Biochemist: The target is acireductone dioxygenase from Acidiphilium cryptum.

Its sequence: MSTLRIFDDANPDAPLVATSDAARMAAELKSIGVRFERWESPVAIAADASPEEILEAYRPYLDRLMGETGAGSADVIKMTPDHPQAGTLREKFLNEHIHTEDEVRFFVRGSGHFVMHLDGKVYDAYCTEGDLISVPANTRHWFDAGSTPDFIALRIFTDTSGWVAHFTGDQISARFPVAA

The starting minibinder, 65 residues long: SYEMEQLREAIRHIEEKKRQYLGDKVTIKINVKIYKDHFDIKARVFDEKGNELVDAFLVKIKKKQ

Co-folded model of the target and the binder:
């Protein structure tokens, strides 16, 4: 079940907010310009499904989301716990960064922490299967899928320049090991 | 053409993204299928020894007007 924790960025030990209520999560995230929704009845996908199979199975969802957002690009992110690059990729995903385009992420399978840092707060959005999160351009964030990443997500940007990460150089994610 | 400029820019962004996450010593192989209204791009990434490092990156890109 998806959850939201909000922290003062100086205090990782005690959240200011901790909730699994969808309406509360949506309201808190909306206050910082972030769309969050729990979608019903996602298409079931095997853990070993190819990116091609995933895109085909989710074509109606992609068409809807790209239409709603005006987005020009869509891709699949997949990580399995036995992937030989899992540790290296996890370290890279943990680096705080921004994208210059709005990012939409829809979780097809598995889970991960989409963590946003702004206004002196850290917003830990633990996303699970069927969750949609849309984050405005230039929002500082990182992604933590834990030590054994296991997820499949669709990712949508309004322009291909959004794929390129702009790292802030801030080591804040080391102070907020949300998936540990 | 405008279409070819968009495609070249998308490939540049893919290459930059892959090198950000997997380093500068990778080989990136790009296959493109061009349709009337979009591009389908498949990017595969290999280490110096020829091992494929990650699942293929598949992306659909709508052509700009």
């Amino acid at each position: 079940m998806s959850t939201l924790r909000i922290f003062d960025d100086a205090n990782p030990d005690a959240p200011l907010v901790a909730t699994s209520d969808a309406a509360r999560m949506a309201a808190e995230l909306k206050s910082i310009g972030v769309r969050f929704e729990r979608w019903e009845s996602p298409v079931a996908i095997a853990a070993d499904a190819s990116p091609e199979e995933i895109l085909e199975a989710y074509r109606p969802y992609l068409d809807r989301l790209m239409g709603e957002t005006g987005a020009g690009s869509a891709d699949v992110i997949k990580m399995t716990p036995d992937h030989p690059q899992a540790g290296t990729l996890r370290e890279k995903f943990l680096n705080e960064h921004i994208h210059t385009e709005d990012e939409v992420r829809f979780f097809v399978r598995g889970s991960g922490h989409f963590v946003m840092h702004l206004d002196g707060k850290v917003y830990d959005a633990y996303c699970t299967e069927g969750d949609l999160i849309s984050v405005p351009a230039n929002t500082r964030h990182w992604f933590d899928a834990g030590s054994t990443p296991d997820f499949i997500a669709l990712r949508i940007f309004t322009d291909t320049s959004g794929w390129v990460a702009h790292f802030t150089g801030d080591q804040i994610s080391a102070r907020f090991p949300v998936a540990a | 053409s405008y279409e070819m400029e968009q495609l070249r820019e998308a490939i540049r962004h893919i290459e930059e993204k892959k090198r950000q996450y997997l380093g500068d010593k990778v080989t990136i192989k790009i296959n493109v299928k061009i349709y009337k209204d979009h591009f389908d791009i498949k990017a595969r990434v290999f280490d110096e020894k020829g091992n494929e490092l990650v699942d293929a990156f598949l992306v659909k890109i709508k052509k700009k007007q």

Where does the binder sit?

Structural biologist: Its third strand lies along the target strand spanning G72 to I77, and its helix rests on the target stretch from T160 to A165. The structures, and every effect on binding, are computed predictions rather than measurements.

Biochemist: What happens with Q20->I and V54->N in the binder?

Structural biologist: Predicted binding is far weaker, so the start remains the running best. Helix residue Q20 hydrogen-bonds to the backbone of target A165, and strand residue V54 touches target H83 and Q85. Isoleucine's side chain cannot make that bond, but the variant has no reliable placement, so the cause is uncertain.

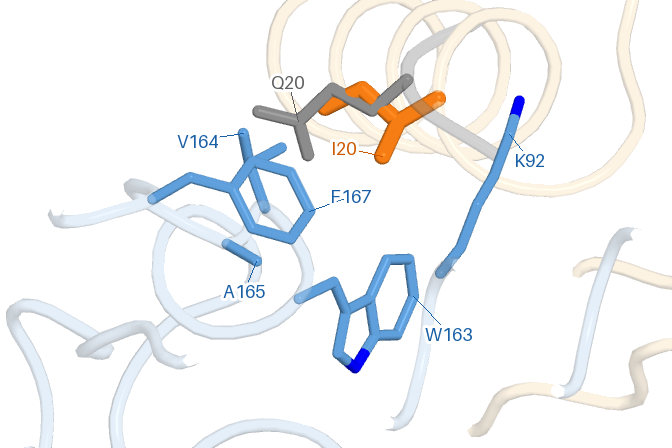
Q20->I near target W163, V164 and A165, with the old side chain gray, the new one orange and target residues blue. Only one of the repeated predictions is pictured each time, with dashes for its possible hydrogen bonds; a bond that most other predictions lack is treated as absent in the text.

Biochemist: And K17->F, A43->V, K60->Y and I61->P?

Structural biologist: The calculation strongly disfavors them. Tyrosine touches target S73 but loses K60's salt bridge to target D63 and backbone bond to target A74. Proline leaves target T160 and W163 for M66 as the binder shifts. Lacking an amide hydrogen, it may disrupt strand pairing. F17 still meets target W163, while position 43 has no steady partner.

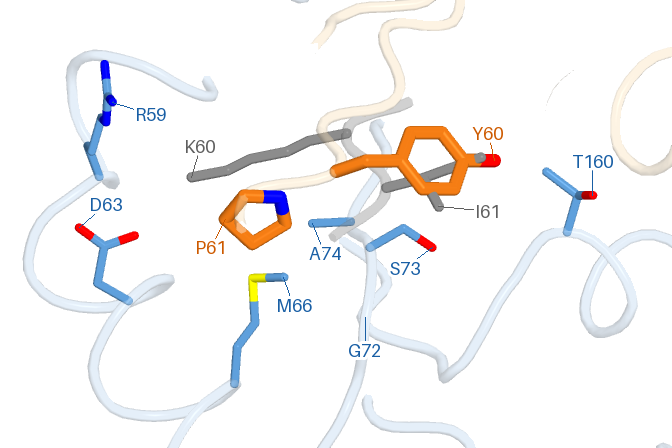
K60->Y and I61->P beside target D63, M66, S73 and A74.

Biochemist: How about H13->S, L53->R, D55->Q and K62->Y?

Structural biologist: Predicted affinity decreases sharply, and no dependable pose emerges. Helix residue H13 hydrogen-bonds to target T160 and S161, which serine may be too short to reach. L53's contact with target Q85 and K62's with target M66 are also at stake, so no single mutation takes the blame.

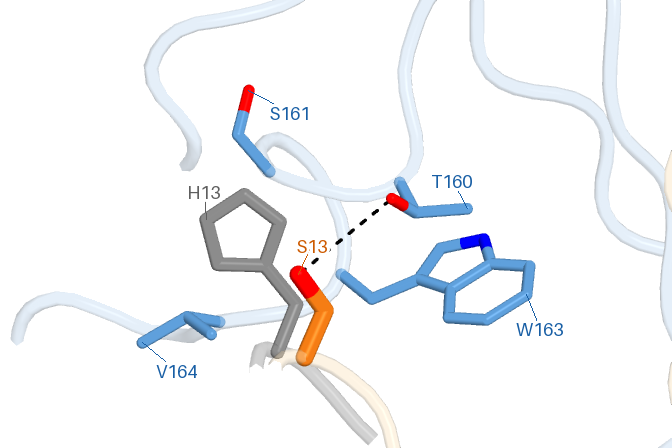
H13->S beside target T160, S161, W163 and V164.

Biochemist: What about K17->F with D55->L?

Structural biologist: Predicted binding is about unchanged, and neither is kept. F17 removes a positive charge near target R155 but only grazes target W163. L55, in the third strand, reaches target I77, where aspartate made only glancing contacts nearby. The binder shifts and L58 loses target P51 and E52, perhaps cancelling any gain.

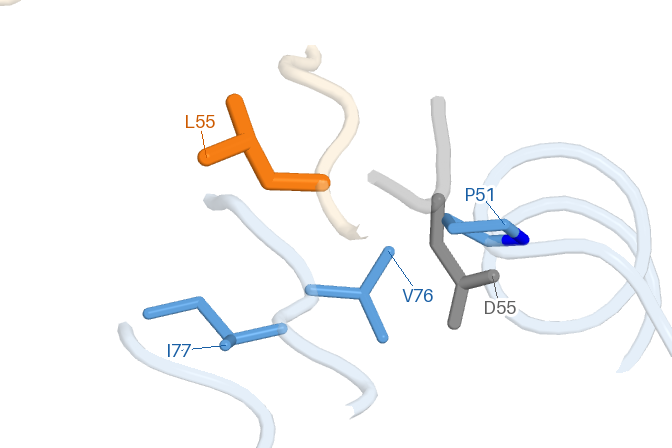
D55->L near target P51, V76 and I77, with the old binder overlaid on the new pose.

Biochemist: And F57->Q with L58->R, along that strand?

Structural biologist: The pair is predicted to weaken binding. Q57 hydrogen-bonds to target D75, and R58 forms a salt bridge with target E52. However, target W163 loses its contacts with binder positions 14, 57 and 59. The new polar bonds probably cannot repay the loss of that hydrophobic cluster.

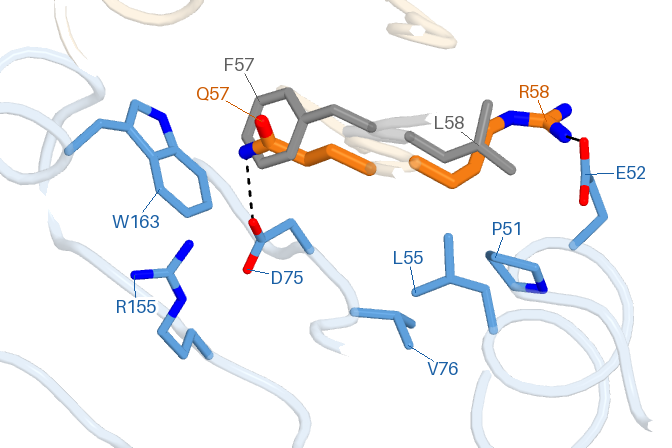
F57->Q and L58->R among target E52, L55, D75 and W163.

Biochemist: What do H13->T, E16->I, A56->V and I61->Q do?

Structural biologist: Predicted binding is weaker. T13 touches target T160 and W163 without histidine's hydrogen bonds, and Q61 leaves those same residues for target M66 and G72 in a shifted pose. Either loss could matter. I16 retains the contact with target V164, and V56 remains peripheral.

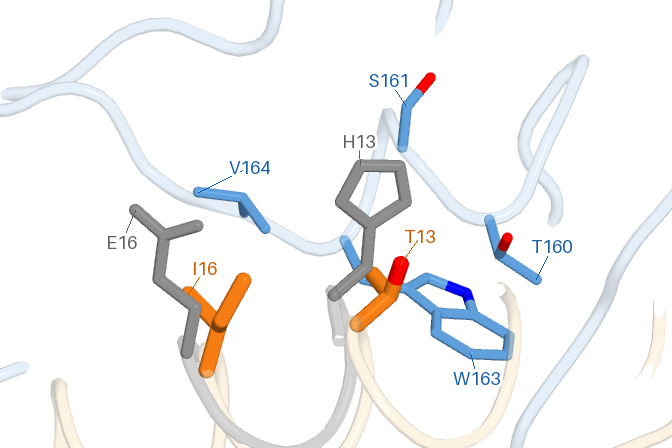
H13->T and E16->I beside target T160, S161, W163 and V164.

Biochemist: How does Y21->V with V59->L fare?

Structural biologist: It is disfavored by the calculation. On the helix, tyrosine spans target K92 and F93, whereas valine reaches only F93. L59 keeps target D75 and W163 and adds A74, but binder H13 loses its bond to the backbone of target T160. Removing the broad ring may contribute, though nothing isolates it.

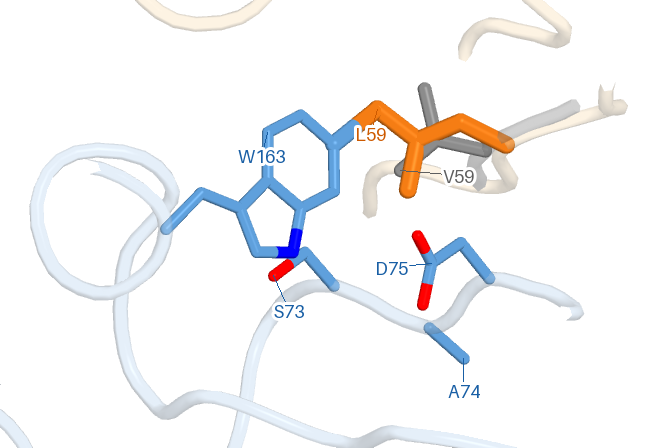
V59->L near target S73, A74, D75 and W163.

Biochemist: And K42->R with V54->T?

Structural biologist: Predicted affinity decreases. Arginine preserves the second strand's salt bridge to target E52. Threonine only brushes target K78 and H83, where valine rested against H83 and Q85. Replacing a methyl with a hydroxyl may loosen that patch.

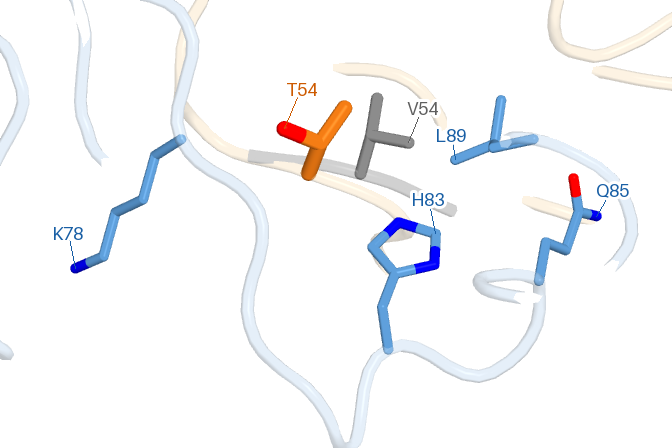
V54->T near target K78, H83, Q85 and L89.

Biochemist: What about V54->H and F57->H?

Structural biologist: They are predicted to weaken binding. H54 trades valine's packing for a hydrogen bond to target D82. H57 bonds to target D75 but loses W163, as glutamine did, again suggesting that a nonpolar ring suits this position.

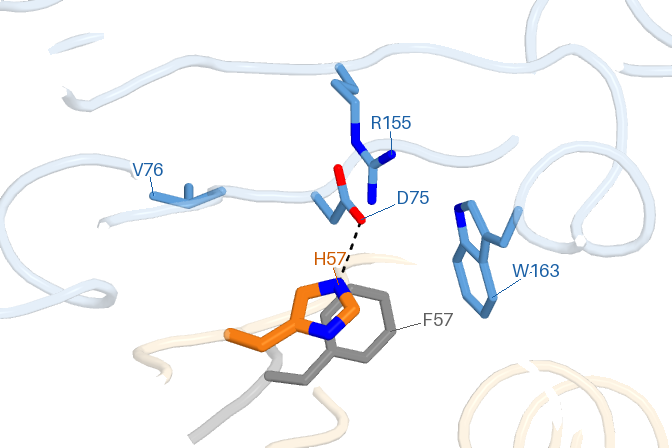
F57->H beside target D75, V76, R155 and W163.

Biochemist: And L53->K with L58->V?

Structural biologist: Predicted binding stays much the same, so the start is still the running best. K53 keeps target Q85 and adds P84 and a backbone bond to H83. V58 retains leucine's partners and bonds to the backbone of target V76. Preserved packing may explain the tolerance, but the extra contacts bring no evident gain.

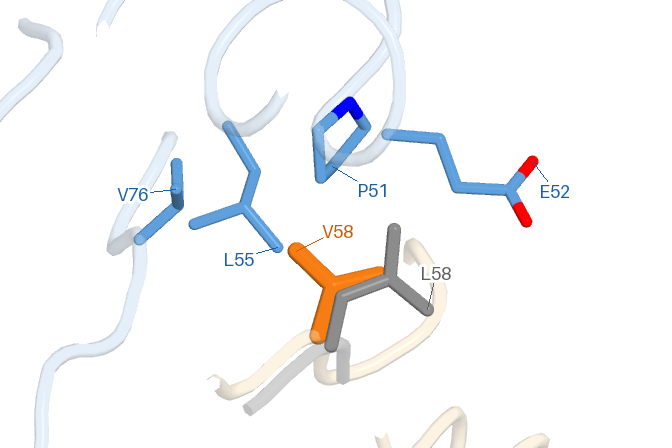
L58->V among target P51, E52, L55 and V76.

Biochemist: What comes of K17->L and K62->S?

Structural biologist: Predicted binding is slightly stronger, and this becomes the running best. Leucine only skims target W163 but removes the positive charge beside target R155, plausibly easing repulsion. S62, in the terminal loop, gives up target M66 and G72. The binder also shifts, with its D40 gaining a salt bridge to target R59, so the cause is unclear.

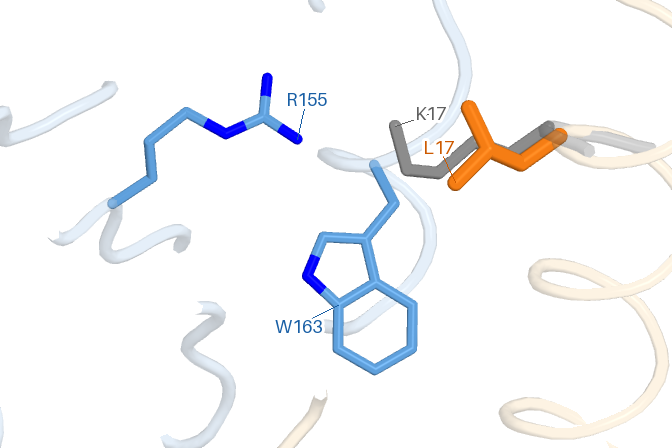
K17->L beside target R155 and W163.

Biochemist: From there, what about L17->F, V32->A, K33->E and S62->K?

Structural biologist: Predicted affinity increases, and all four carry forward. F17 settles against target W163, and binder Y21 gains target A165 and F167. In the first strand, E33 forms a salt bridge with target R59 where lysine had no steady partner, though it also nears the negative target E56. Positions 32 and 62 make no lasting contact. Aromatic packing and charge pairing may both help.

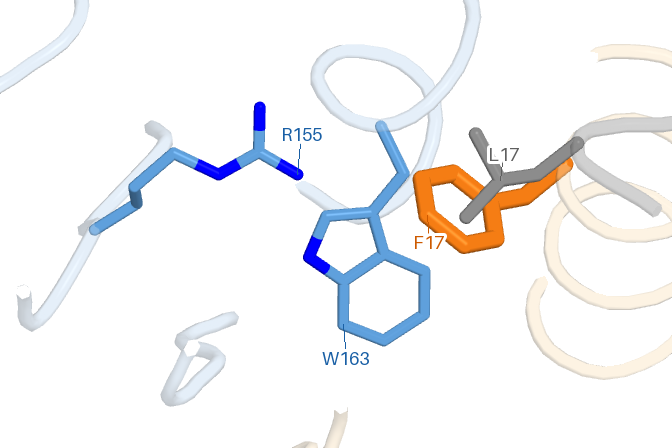
L17->F beside target R155 and W163.

Biochemist: And F17->E, E33->K, D55->P and K60->L?

Structural biologist: Predicted binding is probably weaker, so the running best stands. E17 pairs with target R155, and P55 touches target H83. But K33 loses the salt bridge to target R59, and L60 loses the one to target D63 despite contacting target L55, R59 and M66. In the shifted pose, those losses may outweigh the gains.

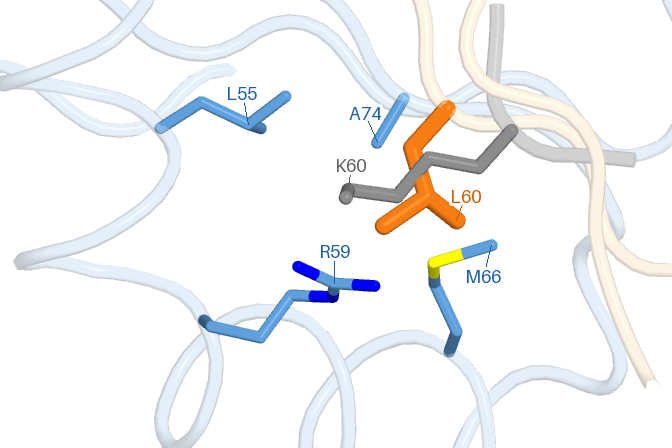
K60->L near target L55, R59, M66 and A74, with the old binder overlaid on the new pose.

Biochemist: How does V54->T with D55->L compare?

Structural biologist: Predicted affinity is essentially level, and neither is kept. T54 retains valine's backbone bond to target K78 and contact with H83, but loses target L89. L55 meets target I77 and removes a negative charge near target D75. A loss and a gain may be cancelling.

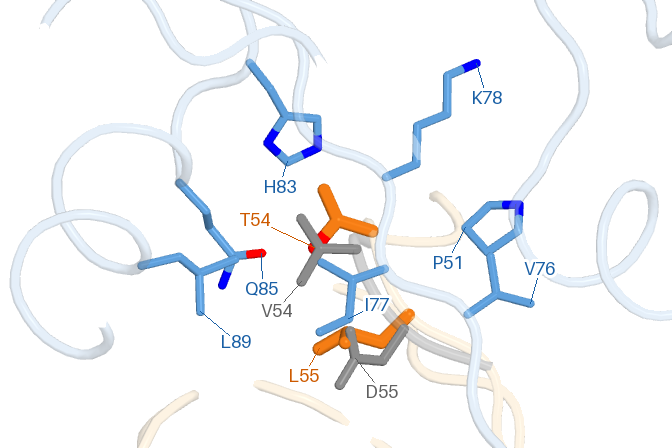
V54->T and D55->L near target I77, K78, H83 and L89.

Biochemist: And Y35->F with V54->T?

Structural biologist: That variant is strongly disfavored by the calculation. The binder shifts, and T54 keeps target H83 but loses K78 and L89. Binder Y21 also loses target L89, A165 and F167. Loop position 35 has no steady target contact with either ring, though an indirect effect is possible.

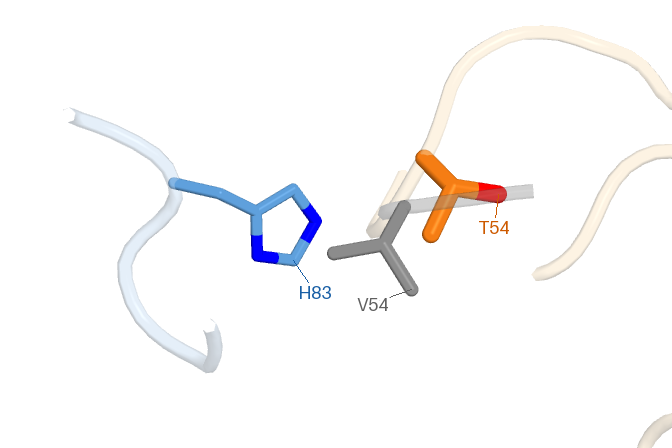
V54->T beside target H83, with the old binder overlaid on the new pose.

Biochemist: What about E3->K with D55->L?

Structural biologist: The pair is predicted to strengthen binding and becomes the running best. Neither new side chain holds a steady target contact, so direct packing doesn't explain it. Removing aspartate near target D75 may relieve repulsion, and K3 on the helix may help through overall charge. Elsewhere, binder L22 gains target L89 while binder F17 loses target W163.

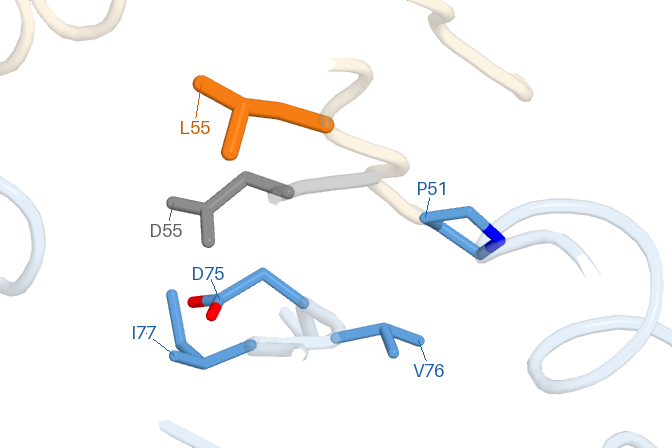
D55->L near target P51, D75, V76 and I77.

Biochemist: And T27->I, Y35->F, D40->N and V54->T?

Structural biologist: Predicted binding is far weaker, and none is kept. Neutral N40 loses the second strand's salt bridge to target R59. T54 exchanges contact with target P51 for a hydrogen bond to target T80 as the binder moves. Both changes could cost it, while positions 27 and 35 stay off the interface.

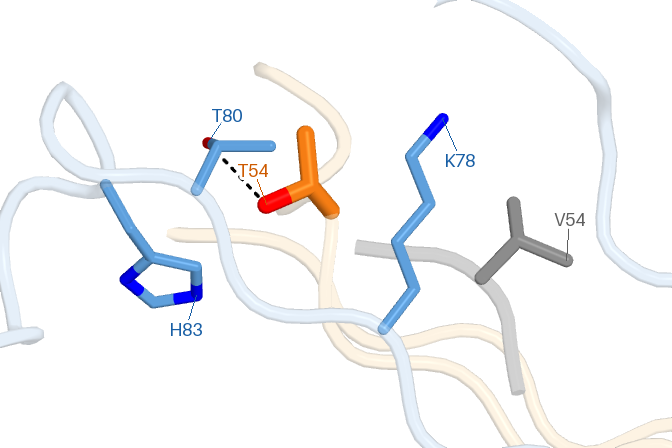
V54->T near target K78, T80 and H83, with the old binder overlaid on the new pose.

Biochemist: Which design is best overall?

Structural biologist: The one carrying E3->K, K17->F, V32->A, K33->E and D55->L relative to the start. Its predicted binding is far stronger, and its interface is confidently modelled.

Its sequence: SYKMEQLREAIRHIEEFKRQYLGDKVTIKINAEIYKDHFDIKARVFDEKGNELVLAFLVKIKKKQ

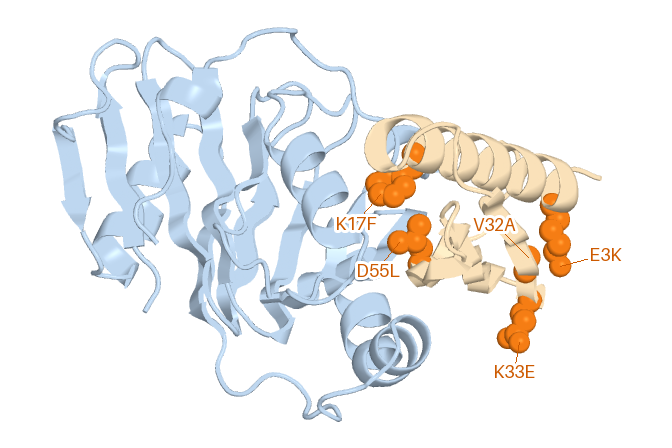
The final complex, with the target pale blue, the binder pale orange and side chains that differ from the start as orange spheres.

Biochemist: So what does this target want from a binder?

Structural biologist: The predictions favor a paired strand beside a well-packed helix. Binder A56, L58 and K60 make backbone bonds to target V76, A74 and G72, a register two residues away from the starting one. Hydrophobic I14, F57 and V59 surround target W163. On the helix, H13 hydrogen-bonds to target T160 and S161, Q20 bonds to target A165, and Y21's ring covers target K92, F93 and F167.

They also favor matched charges: binder D40 with target R59, K42 with target E52, K60 with target D63, and K62 with target D159. Nonpolar residues at binder positions 17 and 55 avoid like charges, although that pair alone makes no predicted difference to the start, so context matters.

The calculation disfavors variants that put polar residues at position 57, shrink H13 or Y21, or place proline at 61. No variant with a polar residue at 54 improves predicted binding, so valine is the safer choice. These lessons come from combined mutations, but they suggest avoiding new hydrogen bonds bought at the expense of hydrophobic packing.